Biochemist: The target is single-stranded DNA-binding protein from an Omnitrophica bacterium.

Target sequence: MSIEINSIVIGGNLTRDVVVKDIGSGRSVATFTVASNRTYIMNGEKKQEVAFIDVDVWGPMGQNCAKYLHKGSPVVVVGRIKQDTWQAQDGSKRSKLKVLASNVQFLSAGSSGQQGSSTPETDVDSTDFSWEE

Starting minibinder: SVYIFDFAKGGFPKYNKRLLRIVVREALRQALLNKATKVYIKADRPFLRNIGFSDKEIEKFYKAVREIAKEFKPKGLKVFIVRN

Predicted starting complex, target first:
């Protein structure tokens, strides 16, 4: 079914640790911001821009984000753009675009920081391999 | 540096194969941007079977990962699939 299209994939690094907000009624949401970098060429020079993209992650996936992610962690987020709207104390309406995550993928540091060479090495094109413990 | 991309930790996307390929490609791109030289993709057969993949779908998934990994080999990233 494809009656609407609202899908986003972003990658980057967390700007700070994950914050878990208790919304009440036993519900919580994990929130974090991804610094997503863009590199481009202008007038023959390499230029860089960064976008700071707020992400909401509900439920057990959000709890995993709080458990496994920290400031600086690389992440890939899949989700949709949503608009949060609220009324400020001065009565004005405010809005913000965020990503509502449907999936968050983590890139964790290797299993042997002290012995990186203990990990099997095999070309992807030649063989599959098993992870040896 | 070395990174591990573990599907079991991040939840498995319930999207079509095209979106799954995009996610894998972006993860490898992020690893490269973080100066990785090796990435281990953990999506072993028992895990994939437990979440409903047929043997045929498992082989298609591994094939897709290999195809994507070839894009990153010239960029200096070695990608390994942990199938066990």
């Amino acid at each position: 079914m494809s009656i609407e299209i609202n899908s986003i994939v972003i990658g980057g690094n967390l700007t700070r640790d994950v914050v878990v907000k208790d919304i009440g009624s036993g519900r919580s949401v994990a929130t974090f911001t991804v610094a997503s970098n863009r590199t481009y060429i202008m007038n023959g020079e390499k230029k860089q821009e960064v976008a700071f993209i707020d992400v909401d992650v509900w439920g057990p996936m959000g709890q995993n984000c709080a458990k496994y992610l920290h400031k600086g962690s690389p992440v890939v987020v899949v989700g949709r753009i949503k608009q949060d709207t609220w009324q400020a104390q001065d009565g004005s309406k405010r809005s913000k675009l965020k990503v509502l995550a449907s999936n968050v993928q983590f890139l964790s540091a290797g299993s042997s920081g002290q012995q990186g060479s203990s990990t099997p090495e095999t070309d992807v094109d030649s063989t599959d391999f098993s992870w040896e413990e | 540096s070395v990174y591990i991309f573990d599907f079991a930790k991040g939840g498995f996307p319930k999207y079509n194969k095209r979106l799954l390929r995009i996610v894998v490609r972006e993860a490898l791109r992020q690893a490269l941007l973080n100066k990785a030289t090796k990435v281990y993709i953990k999506a072993d057969r028992p895990f994939l079977r437990n979440i409903g993949f047929s043997d045929k779908e498992i082989e298609k998934f591994y094939k897709a990962v290999r195809e994507i990994a070839k894009e990153f080999k010239p960029k200096g990233l070695k990608v390994f699939i942990v199938r066990n």

Structural biologist: The structures are computed, and every binding outcome is judged from those models rather than measured.

Biochemist: What does Tyr15→Gln/Leu19→Met do to the binder?

Structural biologist: It leaves predicted binding about the same, so the starting design remains the running best. Loop position 15 has no lasting contact either way. In the first helix, Met19 keeps leucine's contact with target Val78 and also reaches Ser7, but the pose shifts and binder Phe7 loses target Gln105.

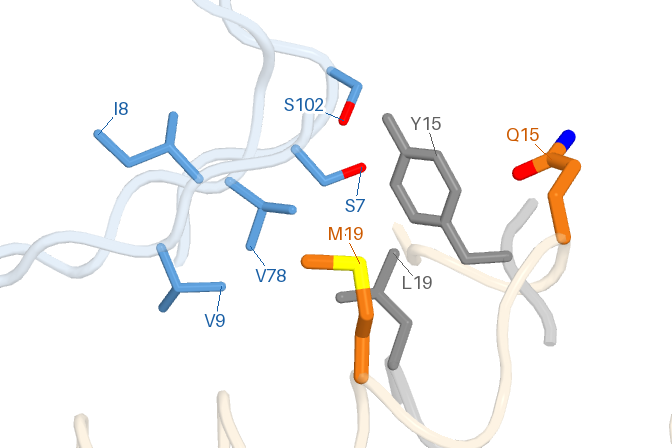
Leu19→Met and Tyr15→Gln near target Ser7, Val9, Val78 and Ser102, with old side chains gray, new ones orange and target residues blue. These views use one predicted model apiece and draw its polar contacts as dashes; the text follows the consensus of the predictions, so the two can differ.

Biochemist: And Ile4→Val/Phe7→Leu/Gln30→Val?

Structural biologist: This is predicted to boost binding and becomes the running best. Val4, in the first strand, keeps the backbone pairing with target Ser108. Loop residue Leu7 replaces phenylalanine's packing on target Gln105 with a backbone hydrogen bond. In the first helix, Val30 gives up glutamine's hydrogen bonds to the backbone of target Gly11 and Gly12, and rests against Gly11 and Pro74. A compact nonpolar group may suit that patch, though the pose shifts and no mutation is tested alone.

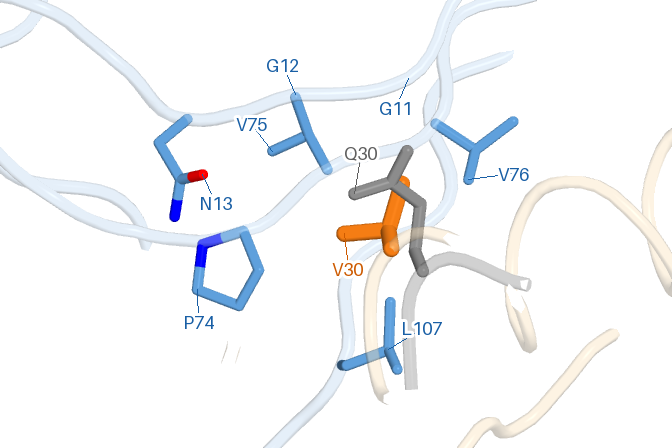
Gln30→Val beside target Gly11, Gly12 and Pro74.

Biochemist: What about Leu7→Tyr/Val82→Thr?

Structural biologist: The pair is predicted to diminish binding sharply and is dropped. Tyr7 lies against target Gln105 without the backbone hydrogen bond, while Thr82, in the third strand, only grazes the target's tail. The binder shifts, and its Arg29 loses a hydrogen bond to the backbone of target Asn37.

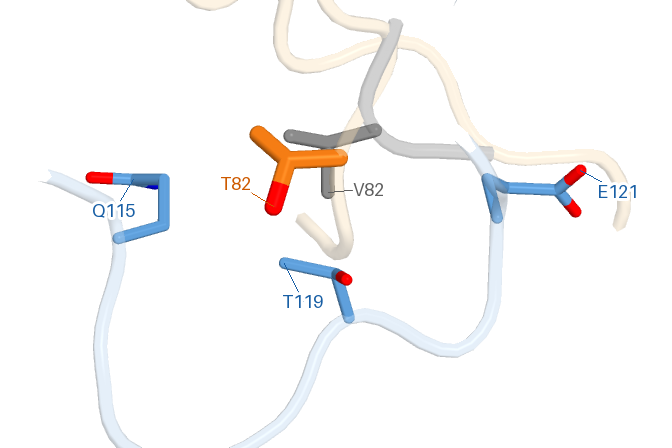
Val82→Thr near target Gln115, Thr119 and Glu121, with the old binder laid onto the new pose.

Biochemist: How does Asn16→Glu/Leu33→Phe fare?

Structural biologist: It is predicted to boost binding greatly, making a new running best. Loop residue Asn16 has no steady partner, whereas the longer Glu16 hydrogen-bonds to target Ser102 and Asn103. In the first helix, Phe33 settles against target Asn37, which leucine only brushes. Extra reach plausibly helps at both sites, even as the pose shifts and the binder's backbone at positions 7, 10 and 11 loses hydrogen bonds.

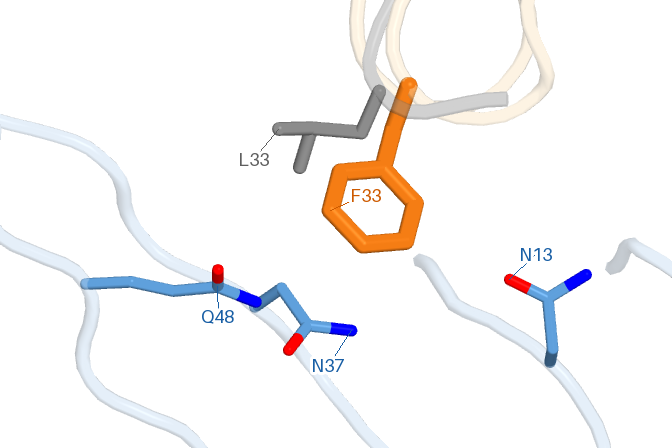
Leu33→Phe among target Asn13, Asn37 and Gln48.

Biochemist: What comes of Phe12→Met/Leu19→Asn?

Structural biologist: These are predicted to diminish binding greatly, and neither stays. Met12 touches target Asn103 as the loop's phenylalanine does, and Asn19 trades faint contact with target Val9 and Val78 for a hydrogen bond to Ser7. However, binder Pro13 loses target Asn103, and binder Glu26 loses its backbone hydrogen bond to target Gly11. The new bond apparently cannot make up for that.

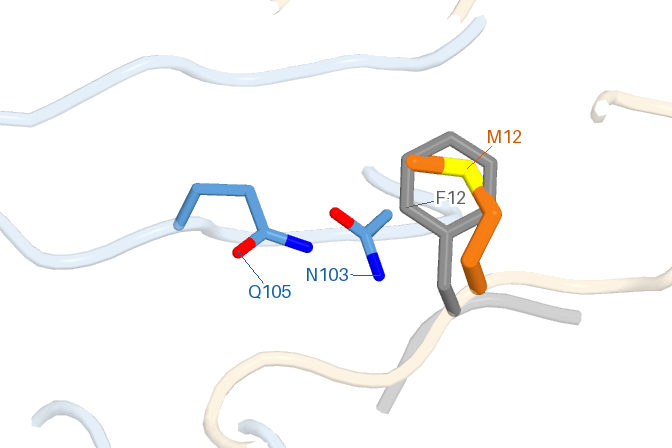
Phe12→Met beside target Asn103 and Gln105.

Biochemist: And Phe12→His/Val30→Ile?

Structural biologist: The pair is predicted to diminish binding steeply, so the running best stands. His12 only skims target Asn103. Ile30 keeps target Pro74 and reaches Leu107 but leaves Gly11 and Gly12, while binder Glu26 loses target Val9 and Ile10. The larger side chain may hold the helix off that strand, though histidine could be responsible too.

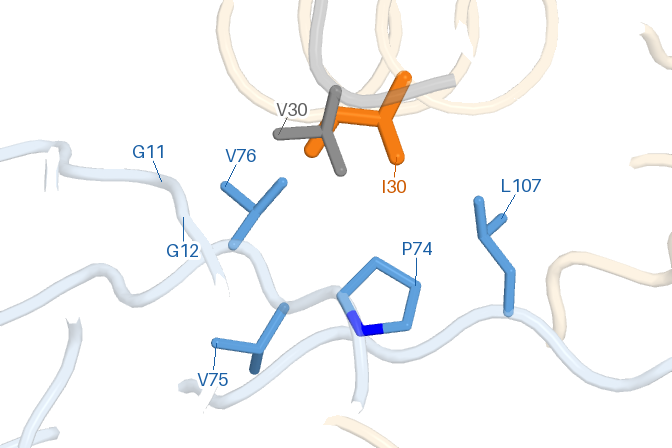
Val30→Ile near target Gly11, Gly12, Pro74 and Leu107.

Biochemist: What happens with Glu16→Tyr/Ala27→Trp/Ile81→Tyr?

Structural biologist: They are predicted to diminish binding severely and are discarded. No reliable pose emerges, so the new contacts are unknown. In the running best, Glu16 bonds to target Ser102 and Asn103, helix residue Ala27 sits near target Val76 and Leu107, and strand residue Ile81 touches target Asp128. Tryptophan may simply be too bulky for alanine's place.

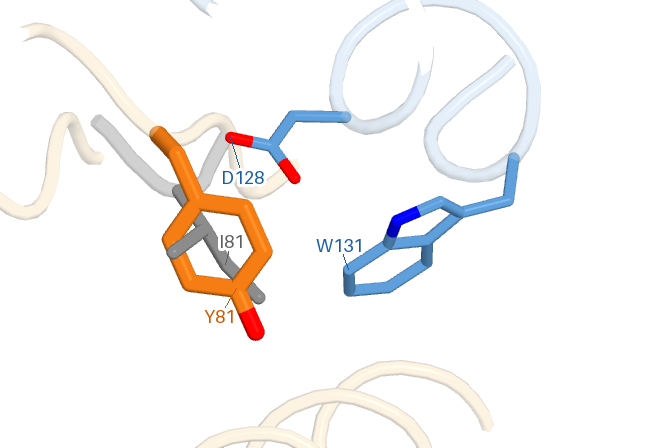
Ile81→Tyr near target Asp128 and Trp131, with the variant laid onto the earlier design's pose.

Biochemist: And Lys42→Pro/Val79→Gln/Arg83→Gln?

Structural biologist: This set is also predicted to diminish binding severely, with no trustworthy pose, and is left behind. Replacing loop residue Arg83 removes the charge behind a salt bridge to target Asp128. Lys42 and Val79 have no steady target contact, but both lie in strands, and proline in particular could disturb the binder's own sheet.

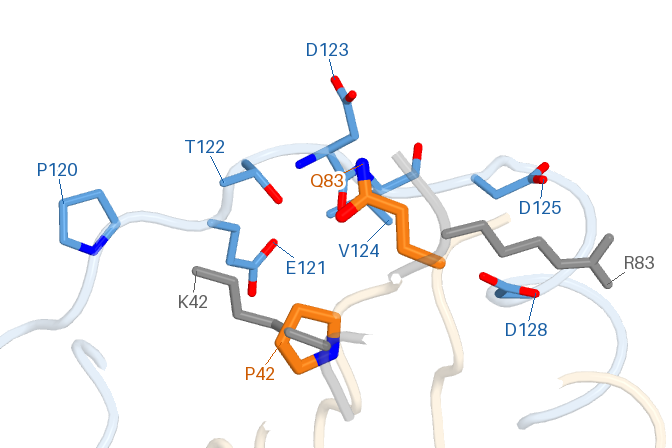
Arg83→Gln and Lys42→Pro near target Pro120 through Asp125 and Asp128, with the variant laid onto the earlier design's pose.

Biochemist: What about Tyr3→Asn/Pro13→Asp/Glu26→Gln?

Structural biologist: The trio is predicted to diminish binding heavily and is rejected. The pose is too uncertain to read, but all the replaced residues sit at the interface. Tyr3, in the first strand, covers target Pro74 and Leu107 through Ala109. Loop residue Pro13 meets target Asn103. Helix residue Glu26 lies across target Val9, Ile10, Gly11 and Val76, hydrogen-bonding to Gly11's backbone.

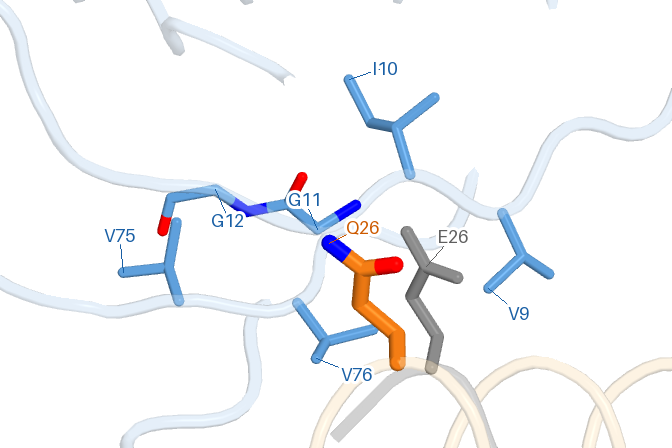
Glu26→Gln near target Val9, Ile10, Gly11 and Val76, with the variant laid onto the earlier design's pose.

Biochemist: How about Glu16→Asp/Asn34→Asp?

Structural biologist: That is predicted to diminish binding greatly, so neither is kept. Asp16 has glutamate's charge but loses the bonds to target Ser102 and Asn103, probably because it is shorter. Asp34, in the first helix, preserves asparagine's hydrogen bond to target Asn13, although its added charge may carry a cost.

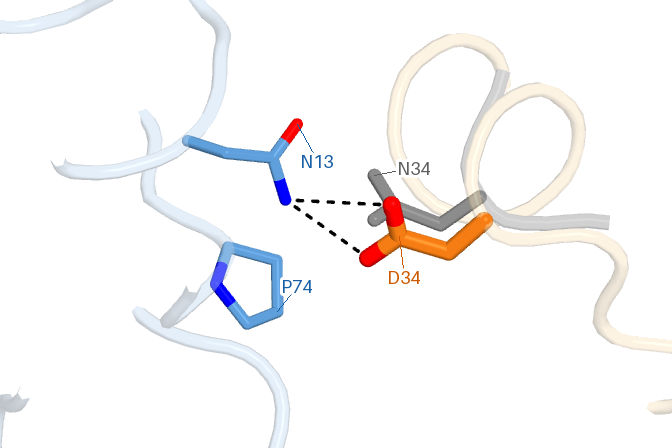
Asn34→Asp beside target Asn13 and Pro74.

Biochemist: And Glu16→Tyr/Arg66→Tyr?

Structural biologist: The pair is predicted to diminish binding markedly and is set aside. Tyr16 still bonds to target Ser102 and leans on Val78, but loses Asn103. Position 66, in the third helix, goes from grazing target Asp128 to grazing Trp131. The pose shifts, costing binder Pro13 and Arg29 their contacts, so reaching Ser102 seems insufficient by itself.

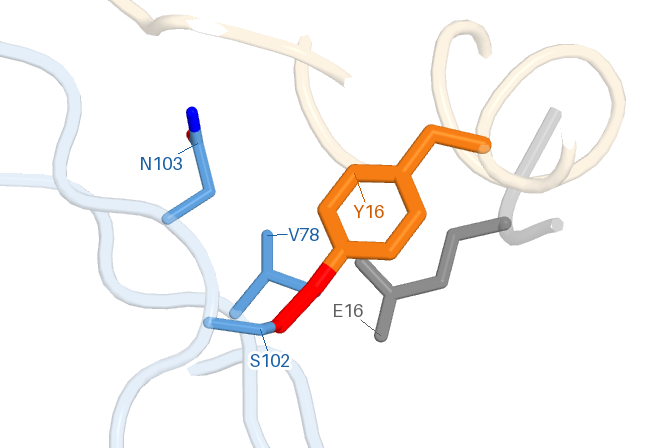
Glu16→Tyr among target Val78, Ser102 and Asn103.

Biochemist: What does Val4→His/Glu26→Gln/Tyr40→Phe give?

Structural biologist: It is predicted to diminish binding, and the running best holds. His4 retains the backbone pairing with target Ser108, and Phe40, in the second strand, hardly reaches the target. Gln26 keeps target Val9 and Val76 but loses Ile10 and Gly11, including the hydrogen bond. A carboxylate accepts a backbone NH more strongly than an amide does, which may explain the difference.

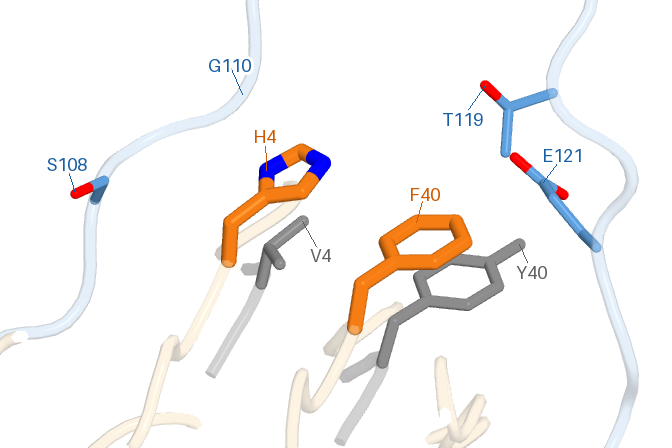
Val4→His and Tyr40→Phe near target Ser108, Gly110, Thr119 and Glu121.

Biochemist: And Ala27→Asn/Phe80→Leu?

Structural biologist: They are predicted to diminish binding by a wide margin and go no further. Asn27 presses a polar amide against target Val76, a poor chemical match. In the third strand, Leu80 contacts target Trp131 in place of phenylalanine's partner, Phe129. Binder Tyr3 also loses target Pro74 and Ala109. Either mutation could account for the decline.

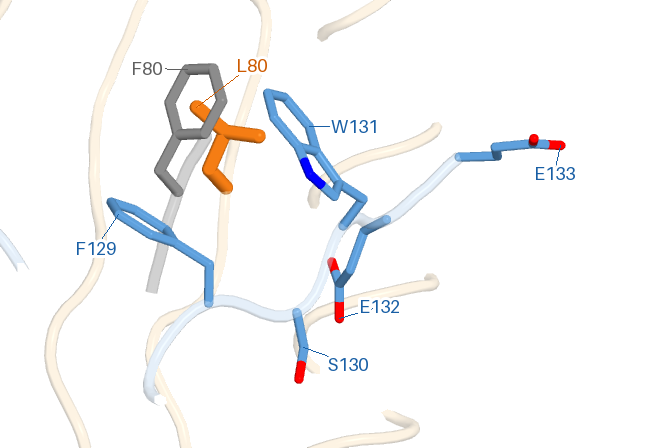
Phe80→Leu near target Phe129, Ser130 and Trp131.

Biochemist: What about Tyr15→Glu/Lys78→Arg?

Structural biologist: This is predicted to boost binding and becomes the running best. Tyr15 only brushes target Ser102, and Glu15 has no steady contact. Neither does position 78, in the third strand, before or after. The contacts don't explain the gain.

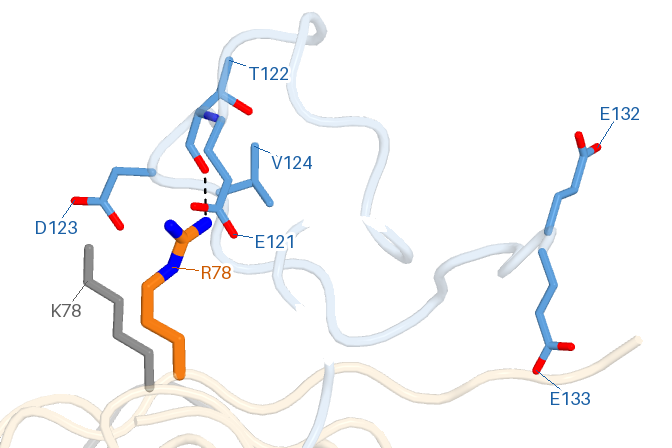
Lys78→Arg with target Glu121 through Val124, Glu132 and Glu133.

Biochemist: How does Val2→Pro/Ile58→Arg compare?

Structural biologist: Predicted binding is essentially unchanged, so neither is adopted. Pro2, in the first strand, keeps valine's packing and backbone hydrogen bond with target Gly110, presumably through its carbonyl, since proline has no backbone NH. Position 58, in the third helix, makes no lasting contact either way.

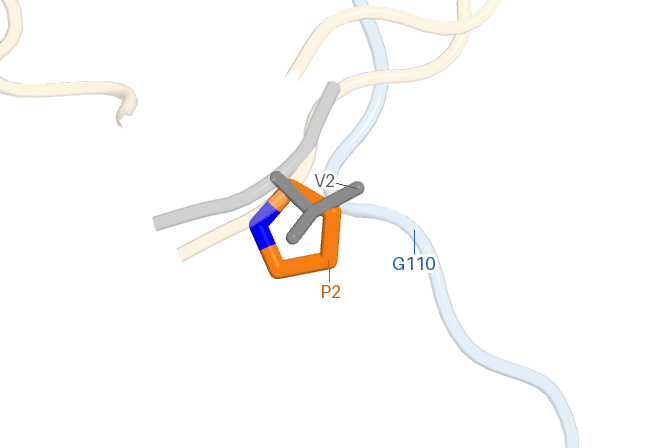
Val2→Pro beside target Gly110.

Biochemist: And Leu7→Asp/Glu26→Gln/Val79→Ile?

Structural biologist: The combination is predicted to diminish binding strongly and is dropped. Asp7 loses leucine's light touch on target Gln105, and Gln26 again lets go of target Ile10 and Gly11. Ile79 gains a backbone pairing with target Val124, but the pose shifts, separating binder Val2 from target Gly110 and binder Tyr3 from target Pro74. A new hold on the tail seems a poor exchange.

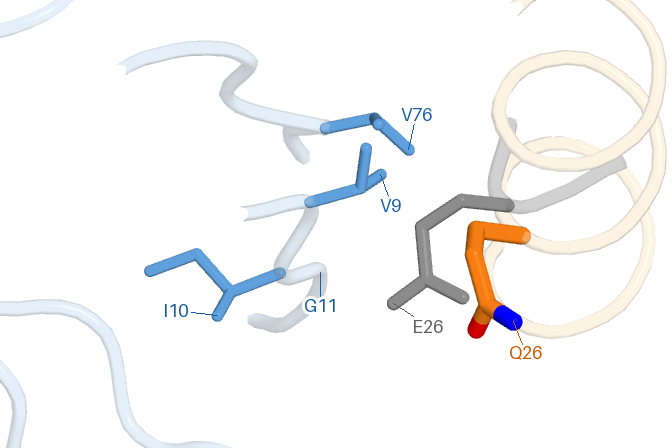
Glu26→Gln beside target Val9, Ile10, Gly11 and Val76.

Biochemist: What about Ala27→Gly/Lys38→Asn?

Structural biologist: Predicted binding stays about level, and the running best is retained. Gly27, like alanine, sits just within reach of target Val76 and Leu107, while position 38, in the second strand, has no steady contact. Alongside the tryptophan and asparagine variants, this suggests that position 27 mainly needs to be small.

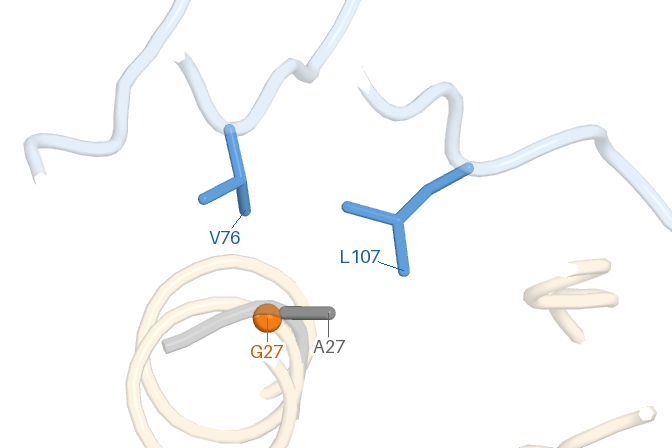
Ala27→Gly near target Val76 and Leu107.

Biochemist: Which design is best overall?

Structural biologist: It carries Ile4→Val/Phe7→Leu/Tyr15→Glu/Asn16→Glu/Gln30→Val/Leu33→Phe/Lys78→Arg. Its modelled interface is confident, and it is predicted to bind far better than the starting design.

Final sequence: SVYVFDLAKGGFPKEEKRLLRIVVREALRVALFNKATKVYIKADRPFLRNIGFSDKEIEKFYKAVREIAKEFKPKGLRVFIVRN

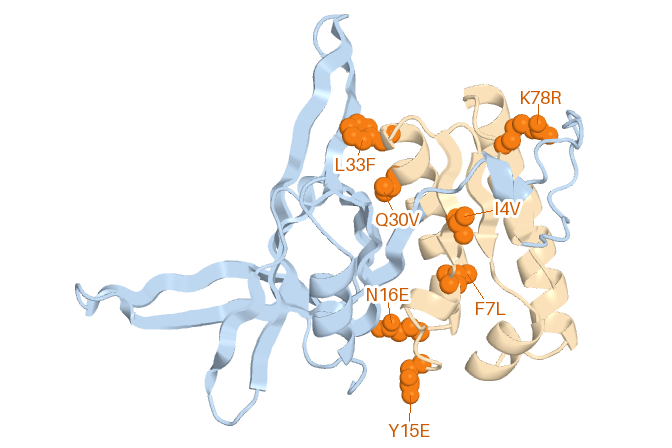
The whole final complex, with the target pale blue, the binder pale orange and the side chains that differ from the start as orange spheres.

Biochemist: So what does this target want from a binder?

Structural biologist: The predictions favor a first strand that pairs its backbone with target Ser108 and Gly110, with aromatic Tyr3 and Phe5 covering target Leu107 and its neighbors. In the following loop, they favor Phe12 and Pro13 against target Asn103, and a glutamate at 16, long enough to reach target Ser102.

Along the first helix, they favor Glu26 bonding to the backbone of target Gly11, a tiny residue at 27, and compact, nonpolar Val30 over target Gly11, Gly12 and Pro74. Binder Arg29 and Phe33 engage target Asn37, and binder Asn34 bonds to target Asn13. In the third strand, Phe80 and Val82 supply nonpolar contact with target Phe129 and Trp131.

The changes to avoid appear to be glutamine at 26, aspartate or tyrosine at 16, bulk or polarity at 27, and replacing Phe12. Each comes only alongside other mutations, so these are inferences. Overall, the predictions favor keeping the first strand and helix seated on the target's sheet over adding scattered contacts elsewhere.